Minibinder design against an HAD-IA family hydrolase

The target was an HAD-IA family hydrolase from Pseudomonadota.

Target sequence: MKAILVDLDGTLTDTHAANLAAYKAAIDETGVVYDRPLLERYVGRLAWKPMLANVLPDLDESRHFAIAQRKREIYAGLLDMVAVNDVLVSFLRMHQGKVPIALVTSASRGSVEPLLRAKALDDVFSLVITSDDVERQKPDPEPYARAALSLGVAAADCVVLEDSDVGAAAAKAFGAQVWRVEWINAG

Starting binder sequence: MKLKGYFFENGIAIYDAEDDISSAYFVKVKKKYIKKVKKEFEKIKKNSSPNSTEYIKPFLKKKFGI

Structure prediction before any mutation:
Amino acid sequence: MKAILVDLDGTLTDTHAANLAAYKAAIDETGVVYDRPLLERYVGRLAWKPMLANVLPDLDESRHFAIAQRKREIYAGLLDMVAVNDVLVSFLRMHQGKVPIALVTSASRGSVEPLLRAKALDDVFSLVITSDDVERQKPDPEPYARAALSLGVAAADCVVLEDSDVGAAAAKAFGAQVWRVEWINAG
Amino acid sequence: MKLKGYFFENGIAIYDAEDDISSAYFVKVKKKYIKKVKKEFEKIKKNSSPNSTEYIKPFLKKKFGI
């Protein structure tokens, strides 16, 4: 293991409730009626563009962009709802200074950077790859391949920490060892 | 290597190597139990079989109710 590549949502943090609340609030401000169960299903599973296209098919891309921008503003005020996988943080800090550690996420940079600061995690990662840095999202291997290229490491020397089928598929296609993460509060 | 454990003041990380995709469990555990959990893990590791996943899941269920 010469590098650790870490997923955010569901792996390092549990952001679903905060993201869902922020999207609900942003869409409700528009007065547009939407499929609430469908939103809940896609938040955390799709990037914002395809997600809003499915949930709000009658709105154009400019209105989707405005909603995504508004969601990011509201989300920044909901970060207390976000739980951190503290044992994974302990694992990462044990490896700091021994191997490079990158965050590789389908979330936007505008959502990620405030979260890392609020949770005091901005010093854990030597590299952050967001949806803004790549053309193709998970399950495409590009996000992980971009991180490895920037760190100067071979895919076979990387360990990817992922919680989802989509993210695990991206990591397998990239050619890394994949650790399927489960985090557990035993009380 | 099939089974590896990392022990912290706030919990444990257990890595179980499989062919294509390995399982990694990050378990929050109270500090006072870490030493006991480590002893139990080392017993499992010494008695491990080729199918170490079969022992990790029962261990987690028995000790943590998962």
């Amino acid at each position: 293991m010469k590098a650790i590549l870490v997923d955010l949502d569901g792996t390092l943090t549990d952001t679903h409730a905060a993201n869902l609340a922020a999207y609900k609030a942003a869409i409700d401000e528009t007065g547009v009626v939407y499929d609430r169960p469908l939103l809940e299903r896609y938040v955390g599973r799709l990037a914002w563009k395809p997600m809003l296209a499915n949930v709000l098919p009658d709105l154009d891309e400019s209105r989707h962009f405005a909603i995504a921008q508004r969601k990011r503003e509201i989300y920044a005020g909901l970060l207390d709802m976000v739980a951190v996988n503290d044992v994974l943080v302990s694992f990462l800090r044990m490896h700091q200074g021994k191997v490079p550690i990158a965050l590789v996420t389908s979330a936007s940079r505008g959502s990620v950077e405030p979260l890392l600061r609020a949770k005091a995690l901005d010093d854990v990662f030597s590299l952050v790859i967001t949806s803004d840095d790549v053309e193709r999202q998970k399950p495409d291997p590009e996000p992980y391949a971009r991180a490895a290229l920037s760190l100067g490491v071979a895919a076979a020397d990387c360990v990817v920490l992922e919680d989802s089928d989509v993210g695990a598929a991206a990591a397998k296609a990239f050619g890394a060892q994949v650790w399927r993460v489960e985090w557990i509060n035993a009380g | 290597m099939k089974l590896k454990g990392y022990f912290f003041e706030n919990g444990i990380a257990i890595y179980d190597a499989e062919d294509d995709i390995s399982s990694a469990y990050f378990v929050k555990v109270k500090k006072k139990y870490i030493k006991k959990v480590k002893k139990e893990f080392e017993k499992i590791k010494k008695n491990s079989s080729p199918n170490s996943t079969e022992y990790i899941k029962p261990f987690l269920k028995k000790k943590f109710g998962i």

All structures and effects on binding were computed predictions, not measurements.

1. The first step applied I12A+D20G+Y25L to the starting binder. Ile12 had grazed target Val87, loop residue Asp20 had grazed target Lys172, and Tyr25 on strand 3 had rested against target Glu182. The variant ranked better and became the incumbent. Gly20 formed a backbone hydrogen bond with target Val178, and Leu25 reached target Ile184 as well as Glu182. Binder Tyr6 now met target His95, while binder Lys28 gained a salt bridge to target Asp86 and contact with Val87. Glycine's flexibility may have extended the strand pairing between the chains, though no mutation was tested alone.

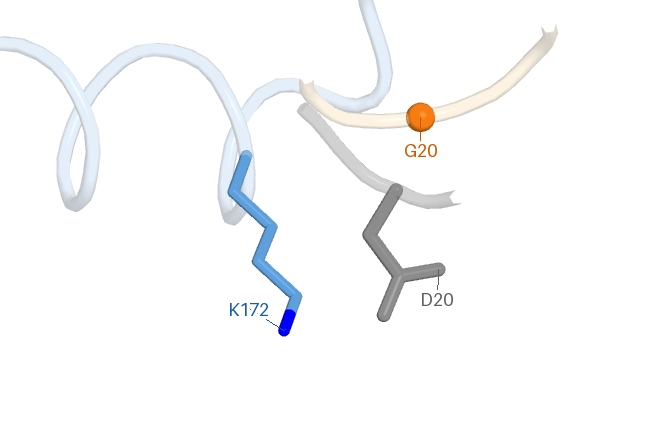
D20G beside target Lys172, with the old side chain gray, the new one orange and target residues blue. Only one of the repeated predictions is pictured each time, with dashes for its possible hydrogen bonds; the description keeps to bonds found in a majority of the models.

2. Y6F+F26L+K30I+L60F altered Tyr6, which lay against target Phe91, Met94 and His95, and Phe26, which sat among target Val87, Leu88, Phe91, Val181 and Trp183. Lys30 had bonded through its backbone to target Gly187, and Leu60 had brushed target Ile184. This design ranked far below the incumbent and had no reliable placement. Leucine may have underfilled the hydrophobic site around position 26.

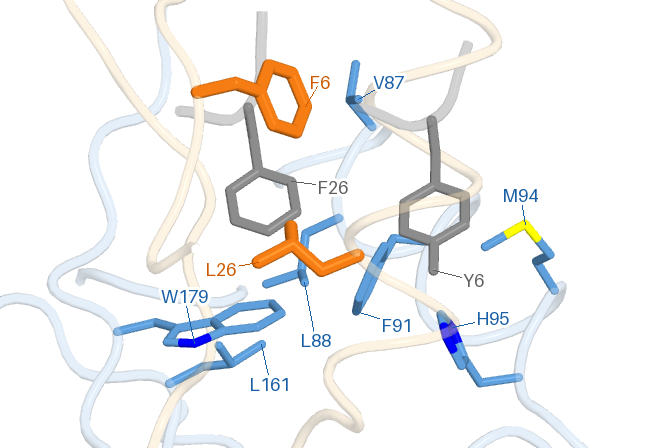
F26L and Y6F overlaid on the incumbent's pose, with target Val87, Leu88, Phe91, Met94 and His95.

3. In G11D+Y15L+S23T, the main contact involved was between Tyr15 on strand 2 and target Trp179; Gly11 and Ser23 had only skimmed target Val87 and Arg180, respectively. The result was expected to be a much weaker binder. Its position on the target was uncertain, perhaps because an aromatic contact was removed or a charge was put near a nonpolar surface.

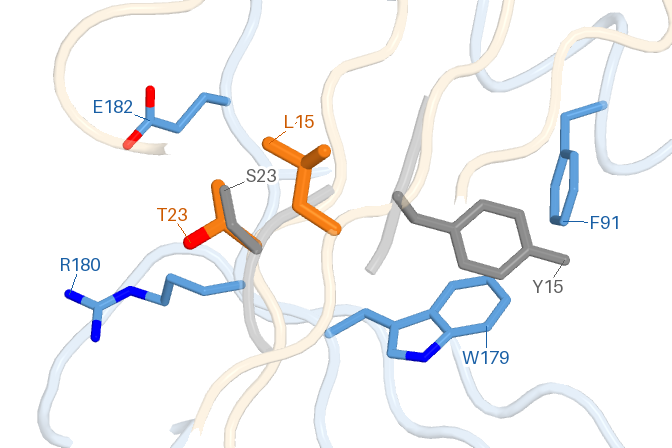
S23T and Y15L with target Phe91, Trp179, Arg180 and Glu182.

4. Next came N10Q+A12S+I21V+I66M. Loop residue Asn10 had hydrogen-bonded to target Ser90 and the Asp86 backbone, and Ala12 had grazed target Val87. Ile21 had contacted target Val178 and Arg180, and Ile66 target Ile184 and Ala186. The combination ranked far worse. Gln10 lost the hydrogen bonds, Ser12 left the interface and Val21 no longer reached Arg180, while Met66 kept the old contacts. Glutamine may have been too long to place its amide as asparagine did.

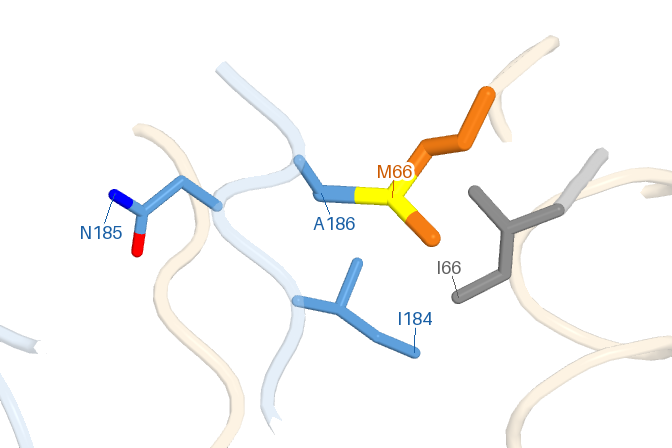
I66M with target Ile184, Asn185 and Ala186.

5. N10S+L25V+K28A shortened the hydrogen-bonding Asn10, the Leu25 that lay over target Glu182 and Ile184, and the Lys28 that paired with target Asp86. A much weaker binder was predicted. Ser10 made only faint contacts, and Val25 retained just Ile184. Ala28 kept its backbone bonds but lost the salt bridge and side-chain packing, suggesting that strand pairing needed support from side chains.

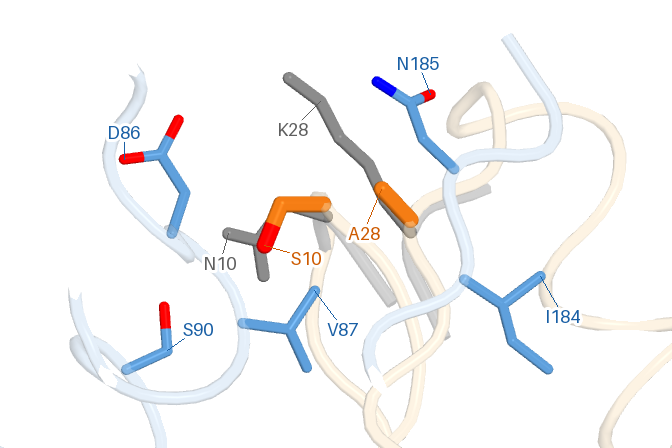
K28A and N10S with target Asp86, Val87, Ser90, Ile184 and Asn185.

6. E18L+D19L+F26L put leucine at two acidic loop positions bordering target Gln177 and in place of Phe26 in the hydrophobic site. The step ranked far lower, and no dependable complex emerged. It shared F26L with step 2, which pointed to the missing ring without isolating it.

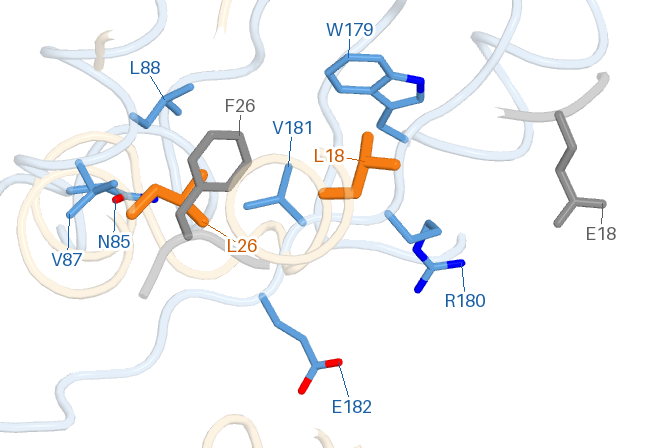
F26L and E18L overlaid on the incumbent's pose, with target Val87, Leu88, Trp179 and Val181.

7. Y6M+A24Q+V27S replaced Tyr6, next to the target helix bearing Phe91, along with Ala24 against target Trp179 and Val27 against target Ile184. The variant ranked far worse, with its binding mode unresolved. Glutamine may have crowded Trp179, and serine offered little nonpolar surface to Ile184.

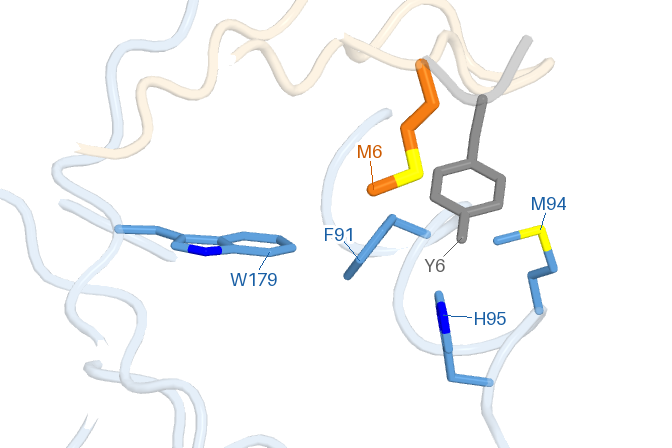
Y6M overlaid on the incumbent's pose, with target Phe91, Met94, His95 and Trp179.

8. E18Q+G20I+A24E+V29M changed Gly20, backbone-bonded to target Val178, and Ala24, beside target Trp179. Glu18 had lightly touched target Gln177, and Val29 target Ala186 and Gly187. This was expected to be a far weaker binder, and it could not be placed with confidence. As in step 7, a larger polar residue at position 24 may have fitted poorly; branched isoleucine could also have restricted the loop.

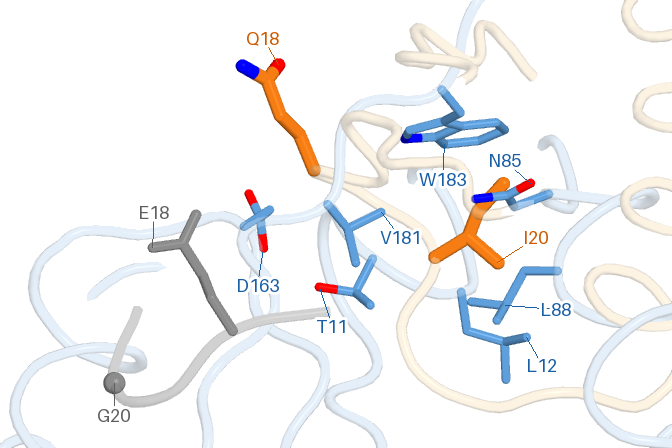
E18Q and G20I overlaid on the incumbent's pose, with target residues including Leu88, Val181 and Trp183.

9. A12L+A13Y+F26W enlarged Ala12 near target Val87, Ala13 against target Phe91, and Phe26 in the hydrophobic site. It ranked much lower than the incumbent. Tyr13 and Trp26 both added contact with target Trp179, but binder Tyr6 lost target Phe91 and His95, and binder Lys28 lost target Val87. The added bulk probably displaced neighbours in an already filled space.

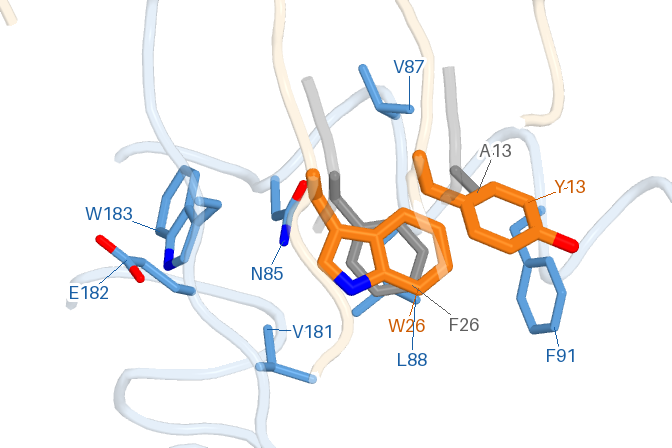
F26W and A13Y with target Val87, Leu88, Phe91, Val181 and Trp183.

10. F26M+V27K+K28T rewrote a stretch of strand 3 where Phe26 filled the hydrophobic site, Val27 leaned on target Ile184 and Lys28 bridged to target Asp86. The design ranked far worse. With no trustworthy pose, the cause was unclear, although nonpolar and charged contacts had both been put at risk.

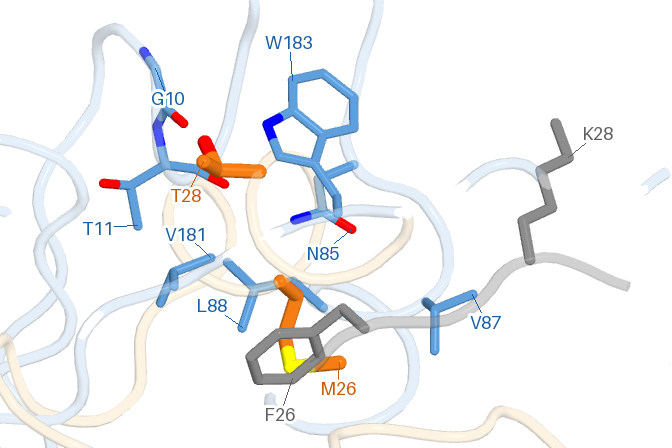
F26M and K28T overlaid on the incumbent's pose, with target Asn85, Val87, Leu88, Val181 and Trp183.

11. I21E+S23R+K36E+P50E replaced Ile21, which lay against target Val178 and Arg180, and Ser23, which skimmed Arg180. Lys36 and Pro50 had no lasting target contact. This variant ranked higher and became the incumbent. Glu21 preserved the packing and added a salt bridge to Arg180, while Arg23 only grazed target Arg180 and Glu182. Binder Leu60 settled onto target Ile184, and binder Phe26 lost target Trp183. The new charge pair was a plausible cause, but its share could not be separated from the other mutations.

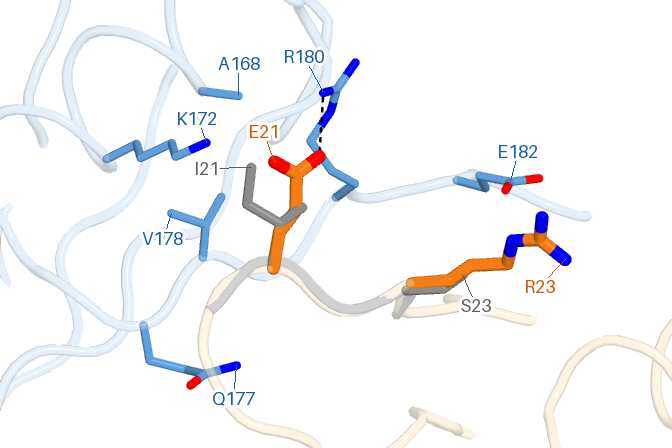
I21E and S23R with target Gln177, Val178, Arg180 and Glu182.

12. Of the residues changed by E18L+S49K+T53I, only Glu18 had engaged the target, through a backbone hydrogen bond to Gln177. The ranking was essentially unchanged, so the incumbent stayed. None of the new residues held a steady contact, and packing elsewhere showed both gains and losses. The Gln177 bond appeared dispensable.

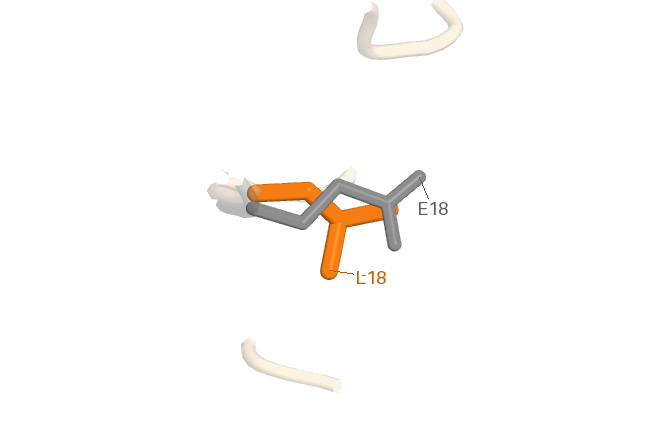
E18L, with no target residue close enough to draw.

13. L25N+F26Y+I66M acted on Leu25 over target Glu182 and Ile184, Phe26 in the hydrophobic site, and Ile66 against target Ala186. The expected result was a much weaker binder. Tyr26 kept the side-chain contacts but lost the backbone bonds to Glu182 and Ile184; Asn25 hardly reached those residues, and Met66 came away from the target. Added polarity at positions 25 and 26 may have loosened the strand pairing.

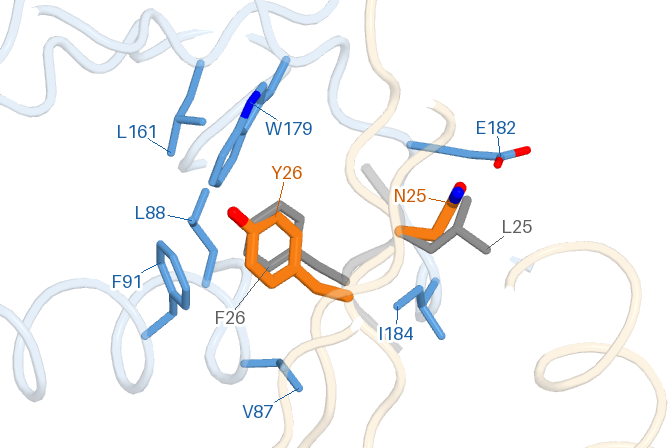
F26Y and L25N with target Val87, Leu88, Phe91, Glu182 and Ile184.

14. G5A+D19P+Y33D involved Gly5, which had no steady target contact, and Asp19 and Tyr33, which brushed target Gln177 and Gly187, respectively. It ranked about level with the incumbent and was not kept. Pro19 still brushed Gln177, while Ala5 and Asp33 stayed off the target. Binder Ala13 lost target Phe91 and binder Lys30 lost its backbone bond to Gly187, apparently at little cost.

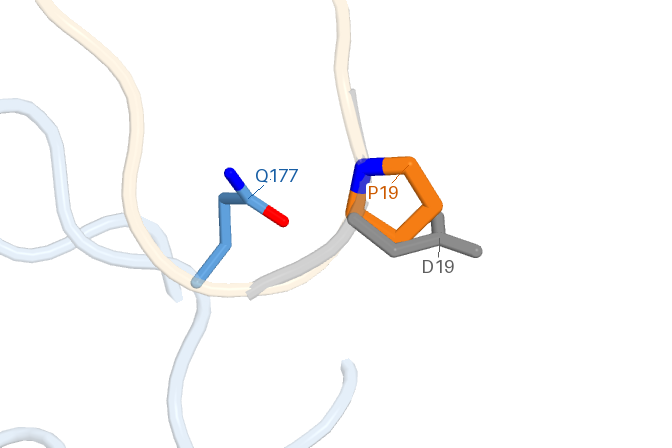
D19P beside target Gln177.

15. N10E+R23K+L25D replaced Asn10, bonded to target Asp86 and Ser90, Arg23, loosely near target Arg180 and Glu182, and Leu25, against target Glu182 and Ile184. The variant ranked far lower. Its pose shifted: Glu10 touched Ser90 without the hydrogen bonds, Asp25 only grazed Ile184, and binder Phe26 lost its backbone pairing. Target Asp86 and Glu182 may have repelled the new carboxylates.

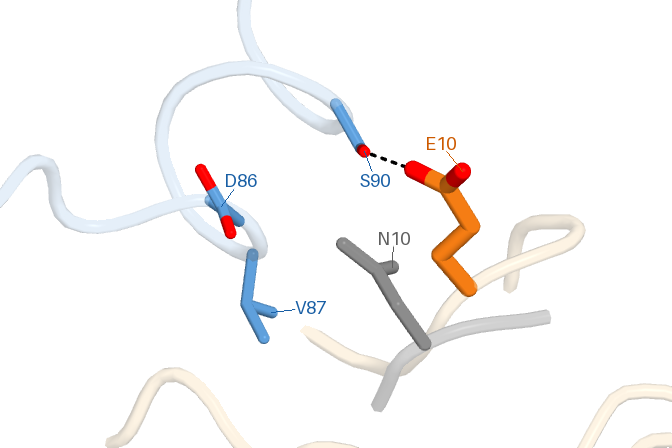
N10E with target Asp86, Val87 and Ser90.

16. G11V+Y15W+K28N+F64V changed Gly11 near target Val87, Tyr15 against target Trp179, Lys28 paired with target Asp86, and Phe64 against target Ala186. It was expected to be a far weaker binder. Trp15 retained Trp179, but Asn28 lost both the salt bridge and the backbone bonds, and the valines made only glancing contacts. Binder Phe8 also lost target Val87 and Ser90. This end of the interface seemed to have opened, possibly through several mutations together.

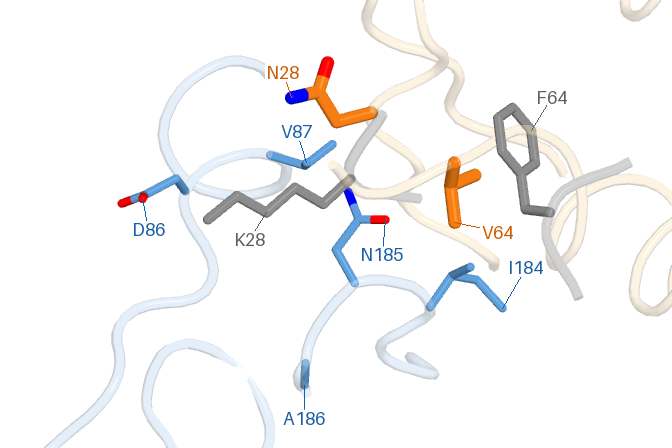
K28N and F64V with target Asp86, Val87, Ile184, Asn185 and Ala186.

The best design was the incumbent from step 11, carrying I12A+D20G+Y25L and I21E+S23R+K36E+P50E. It ranked far better than the start and had a confidently predicted interface.

Final binder sequence: MKLKGYFFENGAAIYDAEDGESRALFVKVKKKYIKEVKKEFEKIKKNSSENSTEYIKPFLKKKFGI

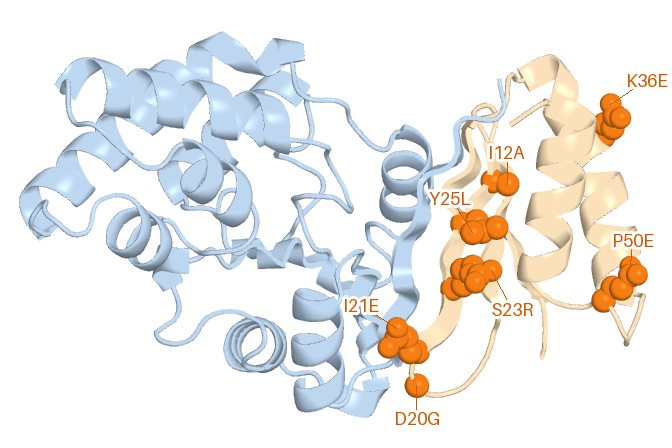
The final complex, with the target pale blue, the binder pale orange and side chains that differ from the start as orange spheres.

The predictions favored a binder whose backbone, at positions 20, 22, 24, 26 and 28, paired with the target from Val178 to Ala186. On the hydrophobic face they favored Phe26 among target Val87, Leu88, Phe91 and Val181, aromatic Tyr6 and Phe8 over target Phe91 and Met94, and Tyr15 with a small Ala24 beside target Trp179. Nonpolar Leu25 and Val27 covered target Ile184. The preferred polar contacts were Asn10 with target Asp86 and Ser90, Lys28 with target Asp86, and Glu21, following a flexible Gly20, with target Arg180. Peripheral changes at binder positions 18 and 19 could be tolerated. The predictions disfavored designs that replaced Asn10, Phe26 or Lys28, added bulk at positions 11 to 13, or put polar side chains such as glutamate or asparagine at 24 or 25, although each of these changes was seen only alongside other mutations.